# Side-chain replacements in an antibody Fv modelled against an FmdB zinc ribbon protein

The target is a viral metagenome protein annotated as a regulatory protein FmdB zinc ribbon domain-containing protein, possibly one domain of it: MANYIYECPVCNNLIMLAIDSESCPFQRSLVGQCDKCNNKVEILEDSYKEWLKEKEKEVKQDYPEGDE

The starting binder is an antibody Fv with heavy and light variable domains: VH: EVQLVESGGGLVQPGGSLRLSCAASGYTFTNSYMHWVRQAPGKGLEWVGMIDPSNGKTRFNPNFKDRFTISADTSKNTAYLQMNSLRAEDTAVYYCATPSEGVREIAYWGQGTLVTVSS VL: DIQMTQSPSSLSASVGDRVTITCKSSQSVFRSELGVNDLAWYQQKPGKAPKLLIYWADFLESGVPSRFSGSGSGTDFTLTISSLQPEDFATYYCQQYLSLPLTFGQGTKVEIK

Folding the sequences together gives this model.
């Protein structure tokens, strides 16, 4: 089951990745395929964590209950 | 490399006040929330509140009803928890804790400082 | 407020056992902006600060042994220790960080049998 949001590096379409069950436990990979351009995507879990942390920095961190 | 060190805990009588400090190092102080979390002896964790050091904005657990304030001094990379009108139930270890820069999940904790409120 | 309920409150287990702890939130902890669940697991040993094990429900923090794993989504979450080790006897807390106030489960104490 694909549970991890990512962006296709070819066309920027939002895609879903899943943990590659065949990858090494120390170096797990996330894999998927873009449903728009059919690009096959593989990213190491550690690289995905860094990408997602950078995405988190781009969204507003402020908790909504304090701003309204 | 990230280090948080709490200080200022001790014994205080009910109705008293105490200021805790959290000295931070190893990251850019203004880029992460600073949280205060407490734990009464033998009990679970309770979030007290937080500050955004870049602008001084604070948010609190409603359970503390303005008895506590949080501040920061960015020139000293230090956050403070000012506790007033202390009660026996405020007896706890108080931790400061911070996420990595720009994220929410809290990864770094200080060692804690004990506040004992008793007659 | 999002309330976090852990089960069980305590358990006894032997070295080598598979241990499962559950955490249920009163509301979804899914953050749609990132497609993640804002759910963390912490380990705490007596006299020590909590240690982050898992974030975003199923991502292992750096340096955490691979015998720890997290799963679940929305409101129902599980921490699993595949083969309990002597150093794993501790109290475990789930914590949501989707909304304020930040809230923790009441804890699950894992004790030696």
């Amino acid at each position: 089951m694909a549970n991890y949001i990512y962006e296709c590096p070819v066309c920027n379409n939002l895609i879903m990745l899943a943990i590659d069950s065949e990858s090494c436990p120390f170096q797990r990979s996330l894999v998927g395929q873009c449903d728009k351009c059919n690009n096959k995507v593989e990213i190491l879990e550690d690289s995905y964590k860094e990408w997602l942390k950078e995405k988190e920095k781009e969204v507003k961190q402020d908790y909504p209950e304090g701003d309204e | 490399e990230v280090q948080l060190v709490e200080s200022g805990g001790g014994l205080v009588q009910p109705g008293g006040s105490l200021r805790l400090s959290c000295a931070a190092s190893g990251y850019t102080f203004t880029n992460s929330y600073m949280h205060w979390v407490r734990q009464a002896p033998g009990k679970g964790l309770e979030w007290v509140g937080m500050i955004d050091p870049s602008n001084g904005k604070t948010r609190f657990n409603p359970n503390f009803k303005d008895r506590f304030t949080i501040s920061a001094d960015t020139s000293k990379n230090t956050a403070y928890l000012q506790m007033n009108s202390l009660r026996a139930e405020d007896t706890a270890v108080y931790y400061c804790a911070t996420p990595s820069e720009g994220v929410r999940e809290i990864a770094y904790w200080g060692q804690g400082t004990l506040v004992t409120v008793s007659s | 407020d999002i309330q976090m309920t852990q089960s069980p409150s305590s358990l006894s287990a032997s070295v080598g056992d598979r241990v499962t702890i559950t955490c249920k939130s009163s509301q979804s902890v899914f953050r749609s902006e990132l497609g993640v669940n804002d759910l963390a697991w912490y380990q705490q040993k007596p006299g020590k600060a909590p240690k982050l094990l898992i974030y975003w429900a199923d991502f292992l923090e750096s340096g955490v042994p691979s015998r720890f794993s997290g799963s679940g989504s929305g409101t129902d979450f599980t921490l699993t220790i595949s083969s309990l080790q002597p150093e794993d006897f501790a109290t475990y807390y789930c914590q949501q960080y989707l909304s304020l106030p930040l809230t923790f489960g009441q804890g699950t104490k894992v004790e030696i049998k």

## The site

The site on the target combines a helical stretch from E45 to V59, strand residues N3, Y4, I5 and M16, and a C-terminal loop that includes Q61, Y63 and E65. In the starting design, the light chain lies along the helix and reaches target Y4, heavy CDR-H3 meets target K53 and E56, and both chains gather around target Y63.

All structures and binding outcomes here are predictions, with no experimental measurement behind them. Binder residues are marked heavy or light and numbered sequentially along each chain, not by an antibody numbering scheme. Each step modifies the best design so far, called the template, and is compared with it.

## Contacts around target E56 and Y63

Applied to the starting binder, light L34I is predicted to be neutral for binding. The CDR-L1 leucine lies against target L52, K55 and E56, whereas isoleucine, which branches closer to the backbone, reaches only E56. The narrower contact has no evident cost, and the template keeps leucine.

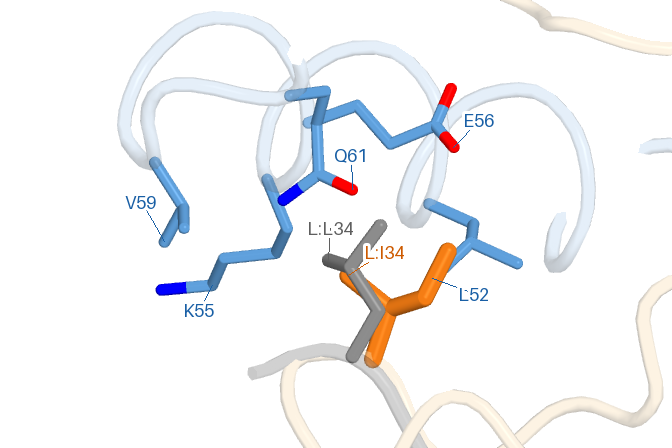
Light L34I beside target L52, K55, E56, V59 and Q61, with the old side chain in gray, the new one in orange and target residues in blue. Each close-up shows one of several predicted models, with close polar atoms joined by dashes; only those that persist from model to model count as bonds in the text.

The next step examines heavy Y33L, and predicted binding is essentially unaffected. Leucine takes over the contact that this CDR-H1 tyrosine makes with target Y63, and heavy N31 gains a backbone hydrogen bond to target Q61. An aromatic ring appears dispensable here, but the replacement offers no advantage and is not kept.

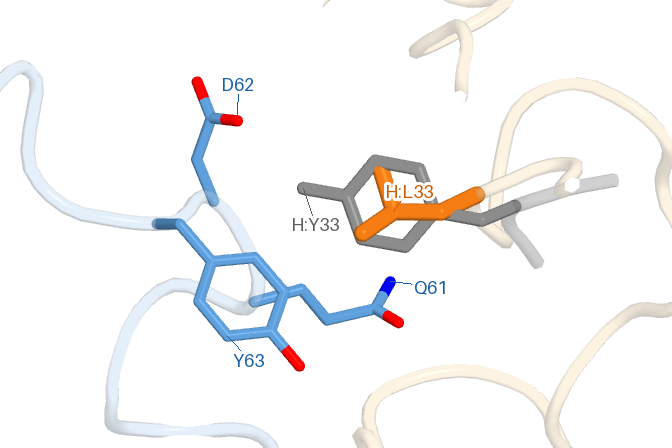
Heavy Y33L with target Q61, D62 and Y63.

The model estimates that light L102F boosts binding. Both side chains at this CDR-L3 position rest against target Y63, and the broader, flat face of phenylalanine may suit the tyrosine ring better. Elsewhere, heavy E101 gains salt bridges with target K53 and K57, so the benefit need not be entirely local. This variant becomes the template.

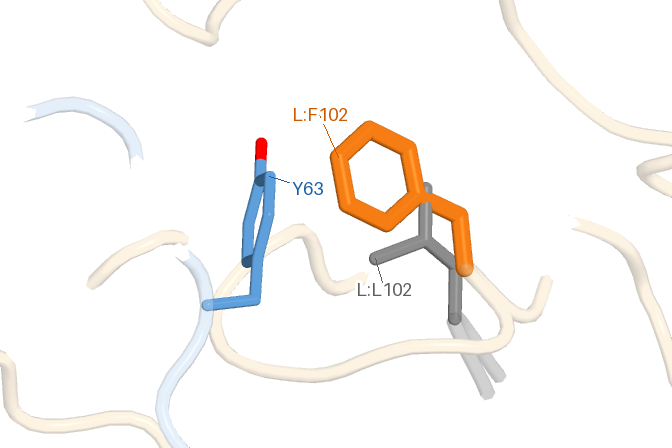
Light L102F next to target Y63.

With heavy Y33H and heavy V103L together, the computed interaction is about the same. Heavy Y33 only grazes target Q61 in the new template, and histidine stays marginal to Q61 and Y63. In CDR-H3, leucine keeps the valine's contacts with target K53 and E56 but not K57. Heavy R104 gains a salt bridge with target E56 and heavy R59 a hydrogen bond to the target Y63 backbone, while heavy E101 loses its salt bridges. These changes may offset one another, and neither replacement is adopted.

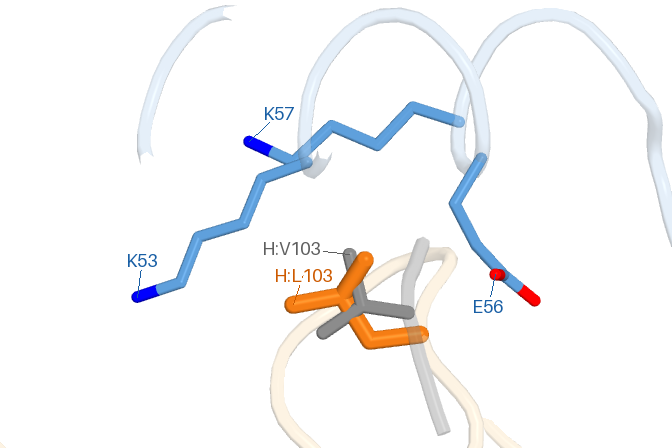
Heavy V103L with target K53, E56 and K57.

The variant carrying light R31I and light Y97I is predicted to associate far less readily than the template, and no reliable bound arrangement emerges. In the template, light R31 of CDR-L1 forms a salt bridge with target E56, while light Y97 of CDR-L3 only brushes target Y63. Isoleucine cannot pair with a carboxylate, which makes the lost arginine a plausible cause, although the replacements are not tested separately. Both are discarded.

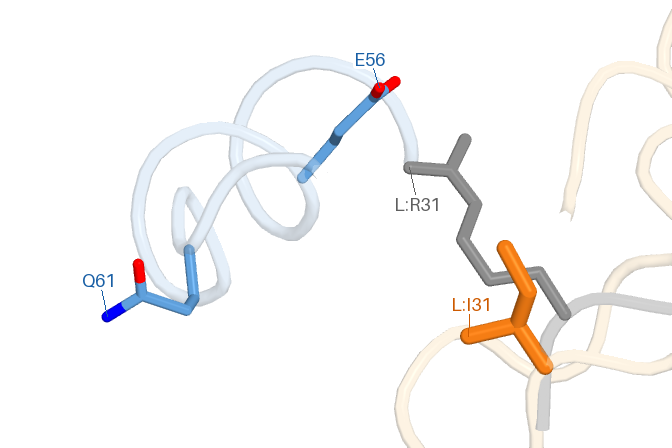
Light R31I near target E56 and Q61.

Introduced into the template, light L100P is predicted to be neutral. Proline preserves the CDR-L3 leucine's contact with target Y63, suggesting that a compact nonpolar side chain is sufficient. A few contacts lapse elsewhere, including the backbone hydrogen bond from heavy G102 to target Q61. Leucine stays.

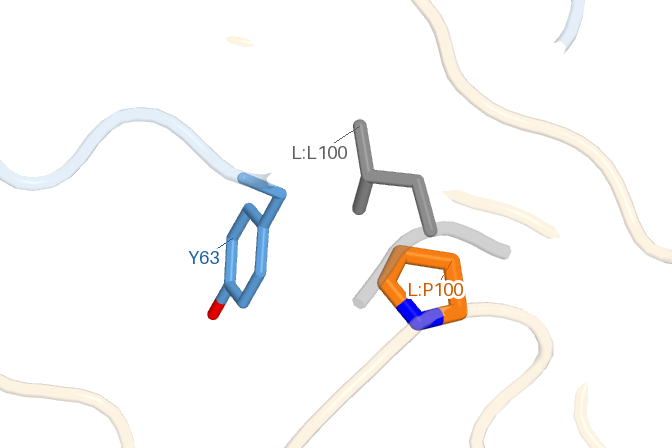
Light L100P beside target Y63.

## CDR-H3 and the surrounding loops

Here heavy V103L is examined alone, and modelled binding is little changed. Leucine again contacts target K53 and E56 without K57, and it adds a backbone hydrogen bond to target Q61. As in the earlier pairing, heavy R104 gains a salt bridge with target E56 while heavy E101 loses its own with the helix lysines. The apparent trade brings no net gain, so the template retains valine.

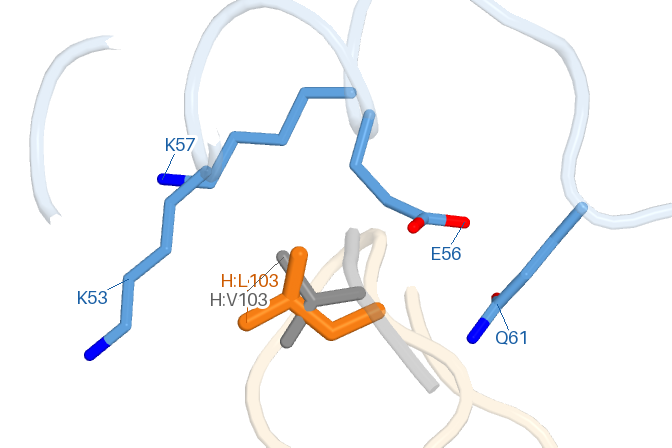
Heavy V103L among target K53, E56, K57 and Q61.

The model estimates that heavy V103F combined with light F59I sharply diminishes binding, and it cannot place the variant with confidence. In the template, heavy V103 sits against target K53, E56 and K57, and light F59 of CDR-L2 spans target Y4, Y48 and K49. A bulky ring could crowd the first site, and isoleucine could underfill the second. This step cannot separate those possibilities, and the pair is dropped.

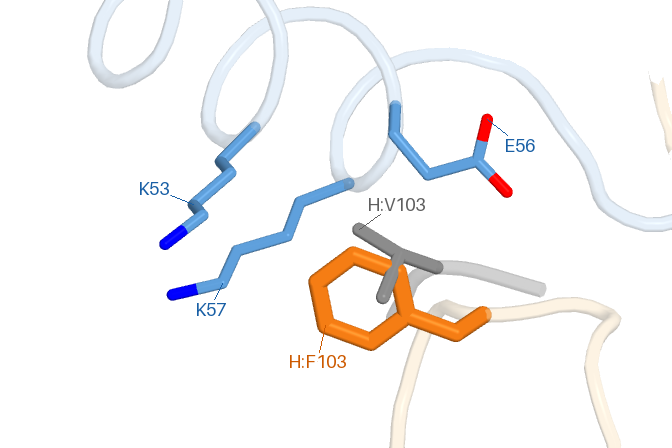
Heavy V103F with target K53, E56 and K57.

The predicted interaction between the target and the light F102W variant is essentially unchanged. Tryptophan maintains the contact with target Y63, consistent with this position suiting an aromatic ring. The larger ring adds no new partner, however, and heavy E101 loses its salt bridge with target K53. Phenylalanine is retained.

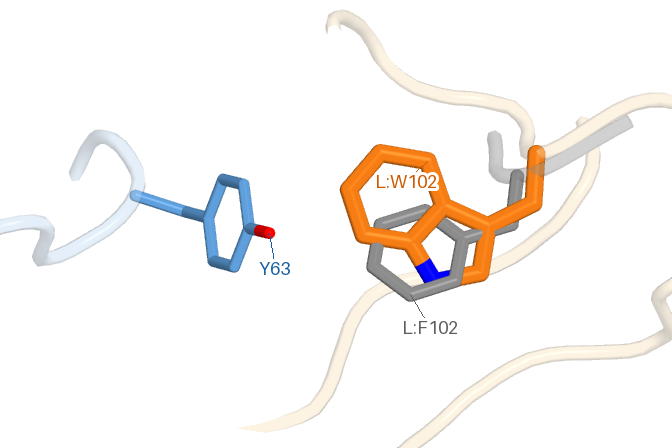
Light F102W next to target Y63.

The heavy T58S variant is expected to associate about as readily as the template. Neither threonine nor serine at this CDR-H2 position makes a persistent contact with the target. Heavy E101 loses hold of target K57 and heavy G102 of target Q61, which suggests that these CDR-H3 contacts can come and go at little cost. The replacement is not kept.

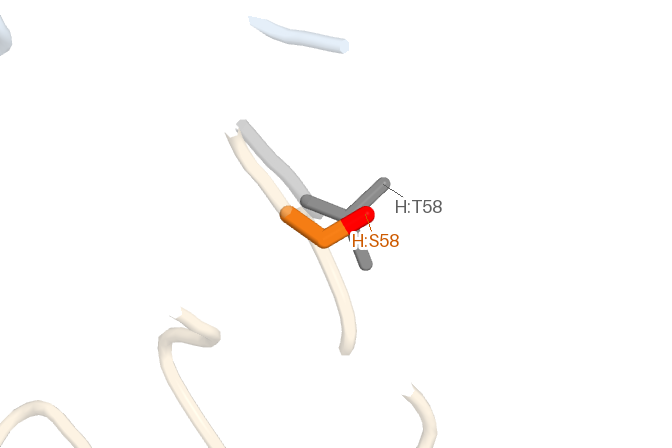
Heavy T58S, with no target residue close enough to be drawn.

## The light chain against the strands and helix

Applied together, light G35Q and light F59Y are predicted to be neutral. In CDR-L1, glycine scarcely reaches target N3 and I5, whereas glutamine extends onto I5 and M16. Tyrosine at light 59 keeps target K49 but loses Y4 and Y48, and the hydrogen bond from light D58 to target Y4 also disappears. New strand contacts, along with hydrogen bonds from heavy Y33 and R104 to target Q61, may compensate. The template is unchanged.

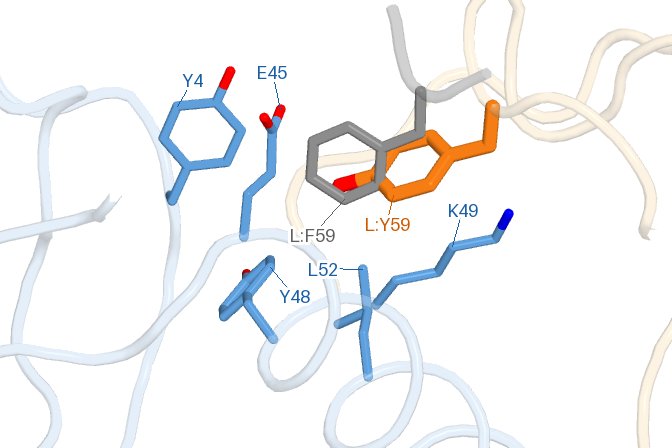
Light F59Y with target Y4, E45, Y48, K49 and L52.

Light F59L is then examined by itself, and predicted binding is diminished. Leucine retains target K49 but no longer reaches Y4 or Y48, so a smaller aliphatic side chain appears to be a poor substitute for the ring. The tyrosine variant loses the same contacts without a penalty, but it remains aromatic and has light Q35 as possible compensation. Phenylalanine stays.

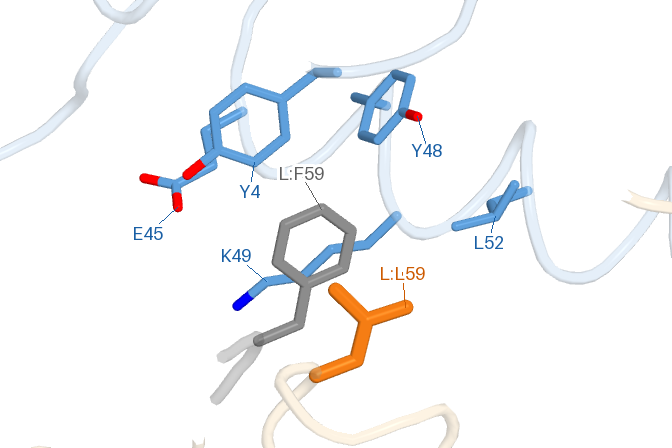
Light F59L with target Y4, E45, Y48, K49 and L52.

By the model's estimate, light Y55K with light F59R greatly weakens binding, leaving no dependable model of the complex. Light Y55 is a framework residue that lies against target K53, and light F59 lies against target K49 and the neighboring tyrosines. The pair removes aromatic surface and brings positive charges toward target lysines, so lost packing and repulsion are both plausible. Neither replacement goes forward.

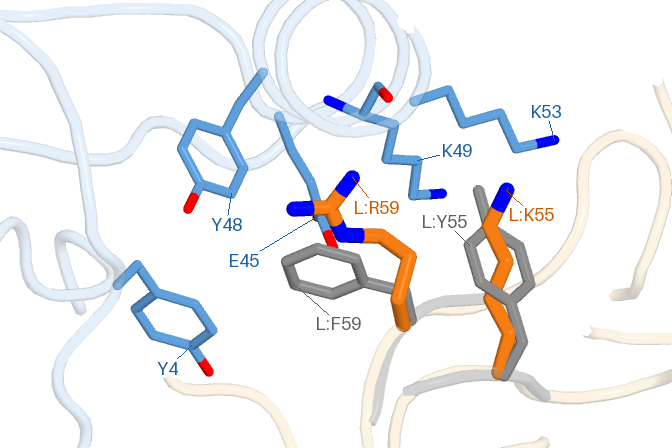
Light F59R and light Y55K, laid onto the template's pose, with target Y4, E45, Y48, K49 and K53.

The computed interaction suffers severely when light F59I is combined with light F102R, and again no convincing placement is found. These replacements remove the ring facing target Y4 and Y48 and put a charged side chain in place of the ring facing target Y63. Light F59I is now common to two large losses, in line with the leucine result, but it is never tested alone and the arginine may also contribute. Both are set aside.

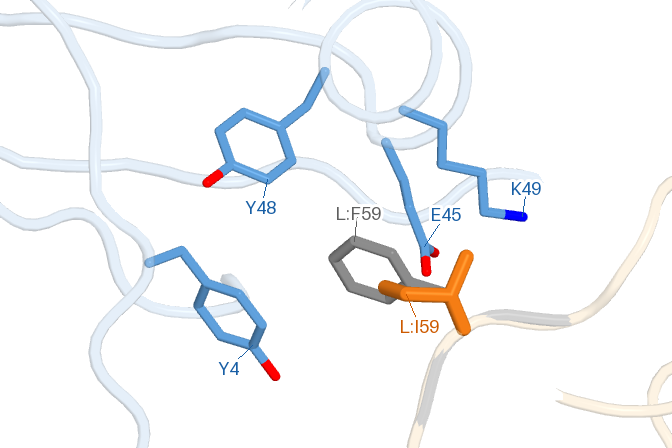
Light F59I, laid onto the template's pose, with target Y4, E45, Y48 and K49.

The variant with heavy V103L and light G35F is predicted to associate more readily than the template. Leucine this time retains target K53, E56 and K57, while phenylalanine covers target I5 and M16, nonpolar strand residues that glycine leaves largely unused. Heavy K57 gains a salt bridge with target E65, and heavy R59 gains hydrogen bonds to the backbone of target Y63 and P64, although heavy E101 loses its salt bridges. Because heavy V103L is neutral alone, light G35F probably supplies the gain, either by itself or in concert with the leucine. Both enter the template.

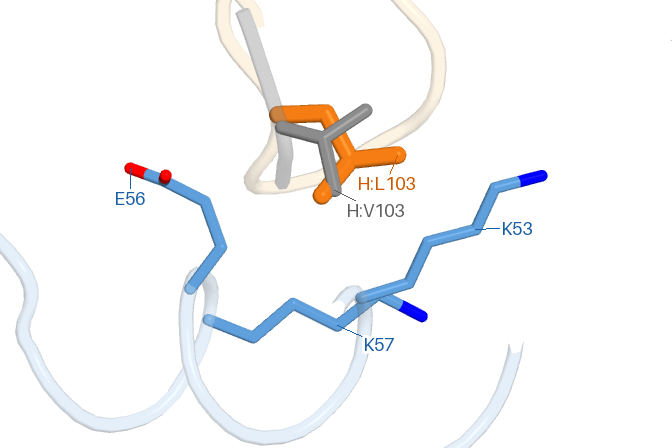
Heavy V103L against target K53, E56 and K57.

## The end of the target helix and the adjoining loop

Applied to this template, heavy R104I with light Y97E is predicted to be detrimental. The CDR-H3 arginine forms a salt bridge with target E56, hydrogen-bonds to the Q61 backbone and lies against Y63. Isoleucine offers only a backbone hydrogen bond to E56 and contact with Q61. Glutamate at light 97 loses the backbone hydrogen bond to target Y63 and hardly reaches that residue.

Heavy E105 also ends up near the like-charged target E56, and the salt bridge between heavy K57 and target E65 is lost. Removing a positive charge and adding a negative one probably suits this acidic region poorly, though the individual contributions are unknown. The pair is not adopted.

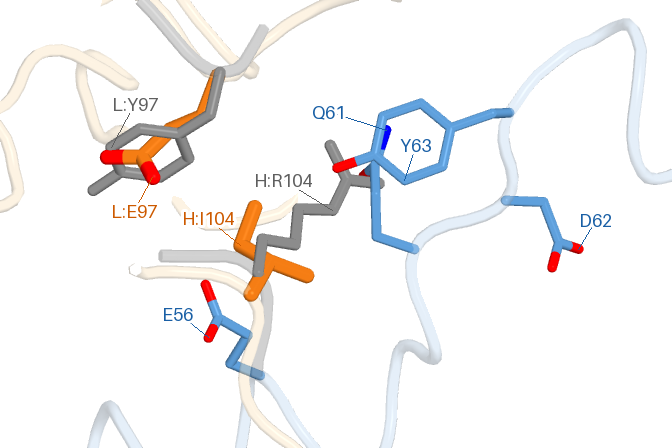
Heavy R104I and light Y97E with target E56, Q61, D62 and Y63.

Here light E33I and light Y55F are examined together, and predicted binding is enhanced. The CDR-L1 glutamate only skims target Q61, whereas isoleucine makes a nonpolar contact with target V59 and removes a negative charge near an acidic region. Phenylalanine at light 55 gives up the tyrosine's hydrogen bond to target K53 but lies against both K49 and K53, presumably along their hydrocarbon stems. Light R31 gains a hydrogen bond to target Q61, while heavy R104 loses its salt bridge with target E56. Neither replacement can be credited separately, and both are carried forward.

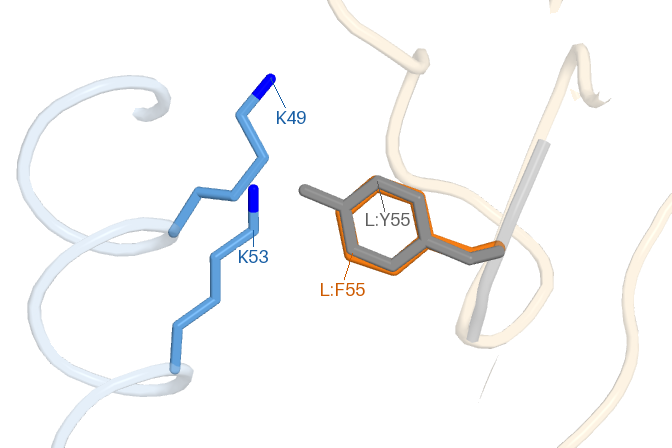
Light Y55F with target K49 and K53.

## The resulting complex

This last template is the best design overall, carrying heavy V103L and light E33I, G35F, Y55F and L102F. It is predicted to bind far better than the starting design, although confidence in its modelled interface is only moderate.

Its sequences are: VH: EVQLVESGGGLVQPGGSLRLSCAASGYTFTNSYMHWVRQAPGKGLEWVGMIDPSNGKTRFNPNFKDRFTISADTSKNTAYLQMNSLRAEDTAVYYCATPSEGLREIAYWGQGTLVTVSS VL: DIQMTQSPSSLSASVGDRVTITCKSSQSVFRSILFVNDLAWYQQKPGKAPKLLIFWADFLESGVPSRFSGSGSGTDFTLTISSLQPEDFATYYCQQYLSLPFTFGQGTKVEIK

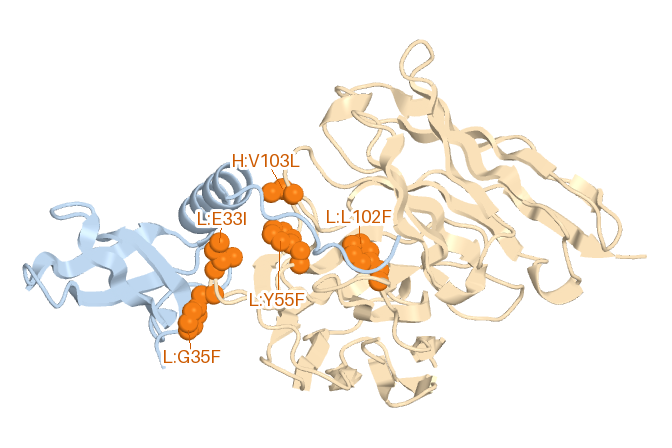
The whole final complex, with the target in pale blue, the binder in pale orange and side chains that differ from the start as orange spheres.

## What the target favors in a binder

The predictions favor nonpolar, often aromatic, coverage of the target's strands, helix and Y63. The best-isolated preferences are for phenylalanine over leucine at light 59, facing target Y4, Y48 and K49, and at light 102, facing target Y63, where tryptophan does about as well. Evidence from paired replacements also supports phenylalanine at light 35 over target I5 and M16, isoleucine at light 33 against target V59, and phenylalanine at light 55 along target K49 and K53. Valine or leucine suits heavy 103 on the helix.

Around the acidic end of the helix and the loop, the predictions favor retaining positive and hydrogen-bonding groups. Light R31 pairs with target E56, heavy K57 pairs with target E65, and heavy R59, heavy R104 and light Y97 form hydrogen bonds with the target's loop. Heavy 33, heavy 58, light 34 and light 100 tolerate the replacements tried without benefiting from them.

The clearest change to avoid is an aliphatic side chain at light 59. Combinations that put positive charges at light 55, 59 or 102, or that remove light R31 or heavy R104 together with light Y97, are also predicted to weaken binding, and phenylalanine at heavy 103 remains suspect.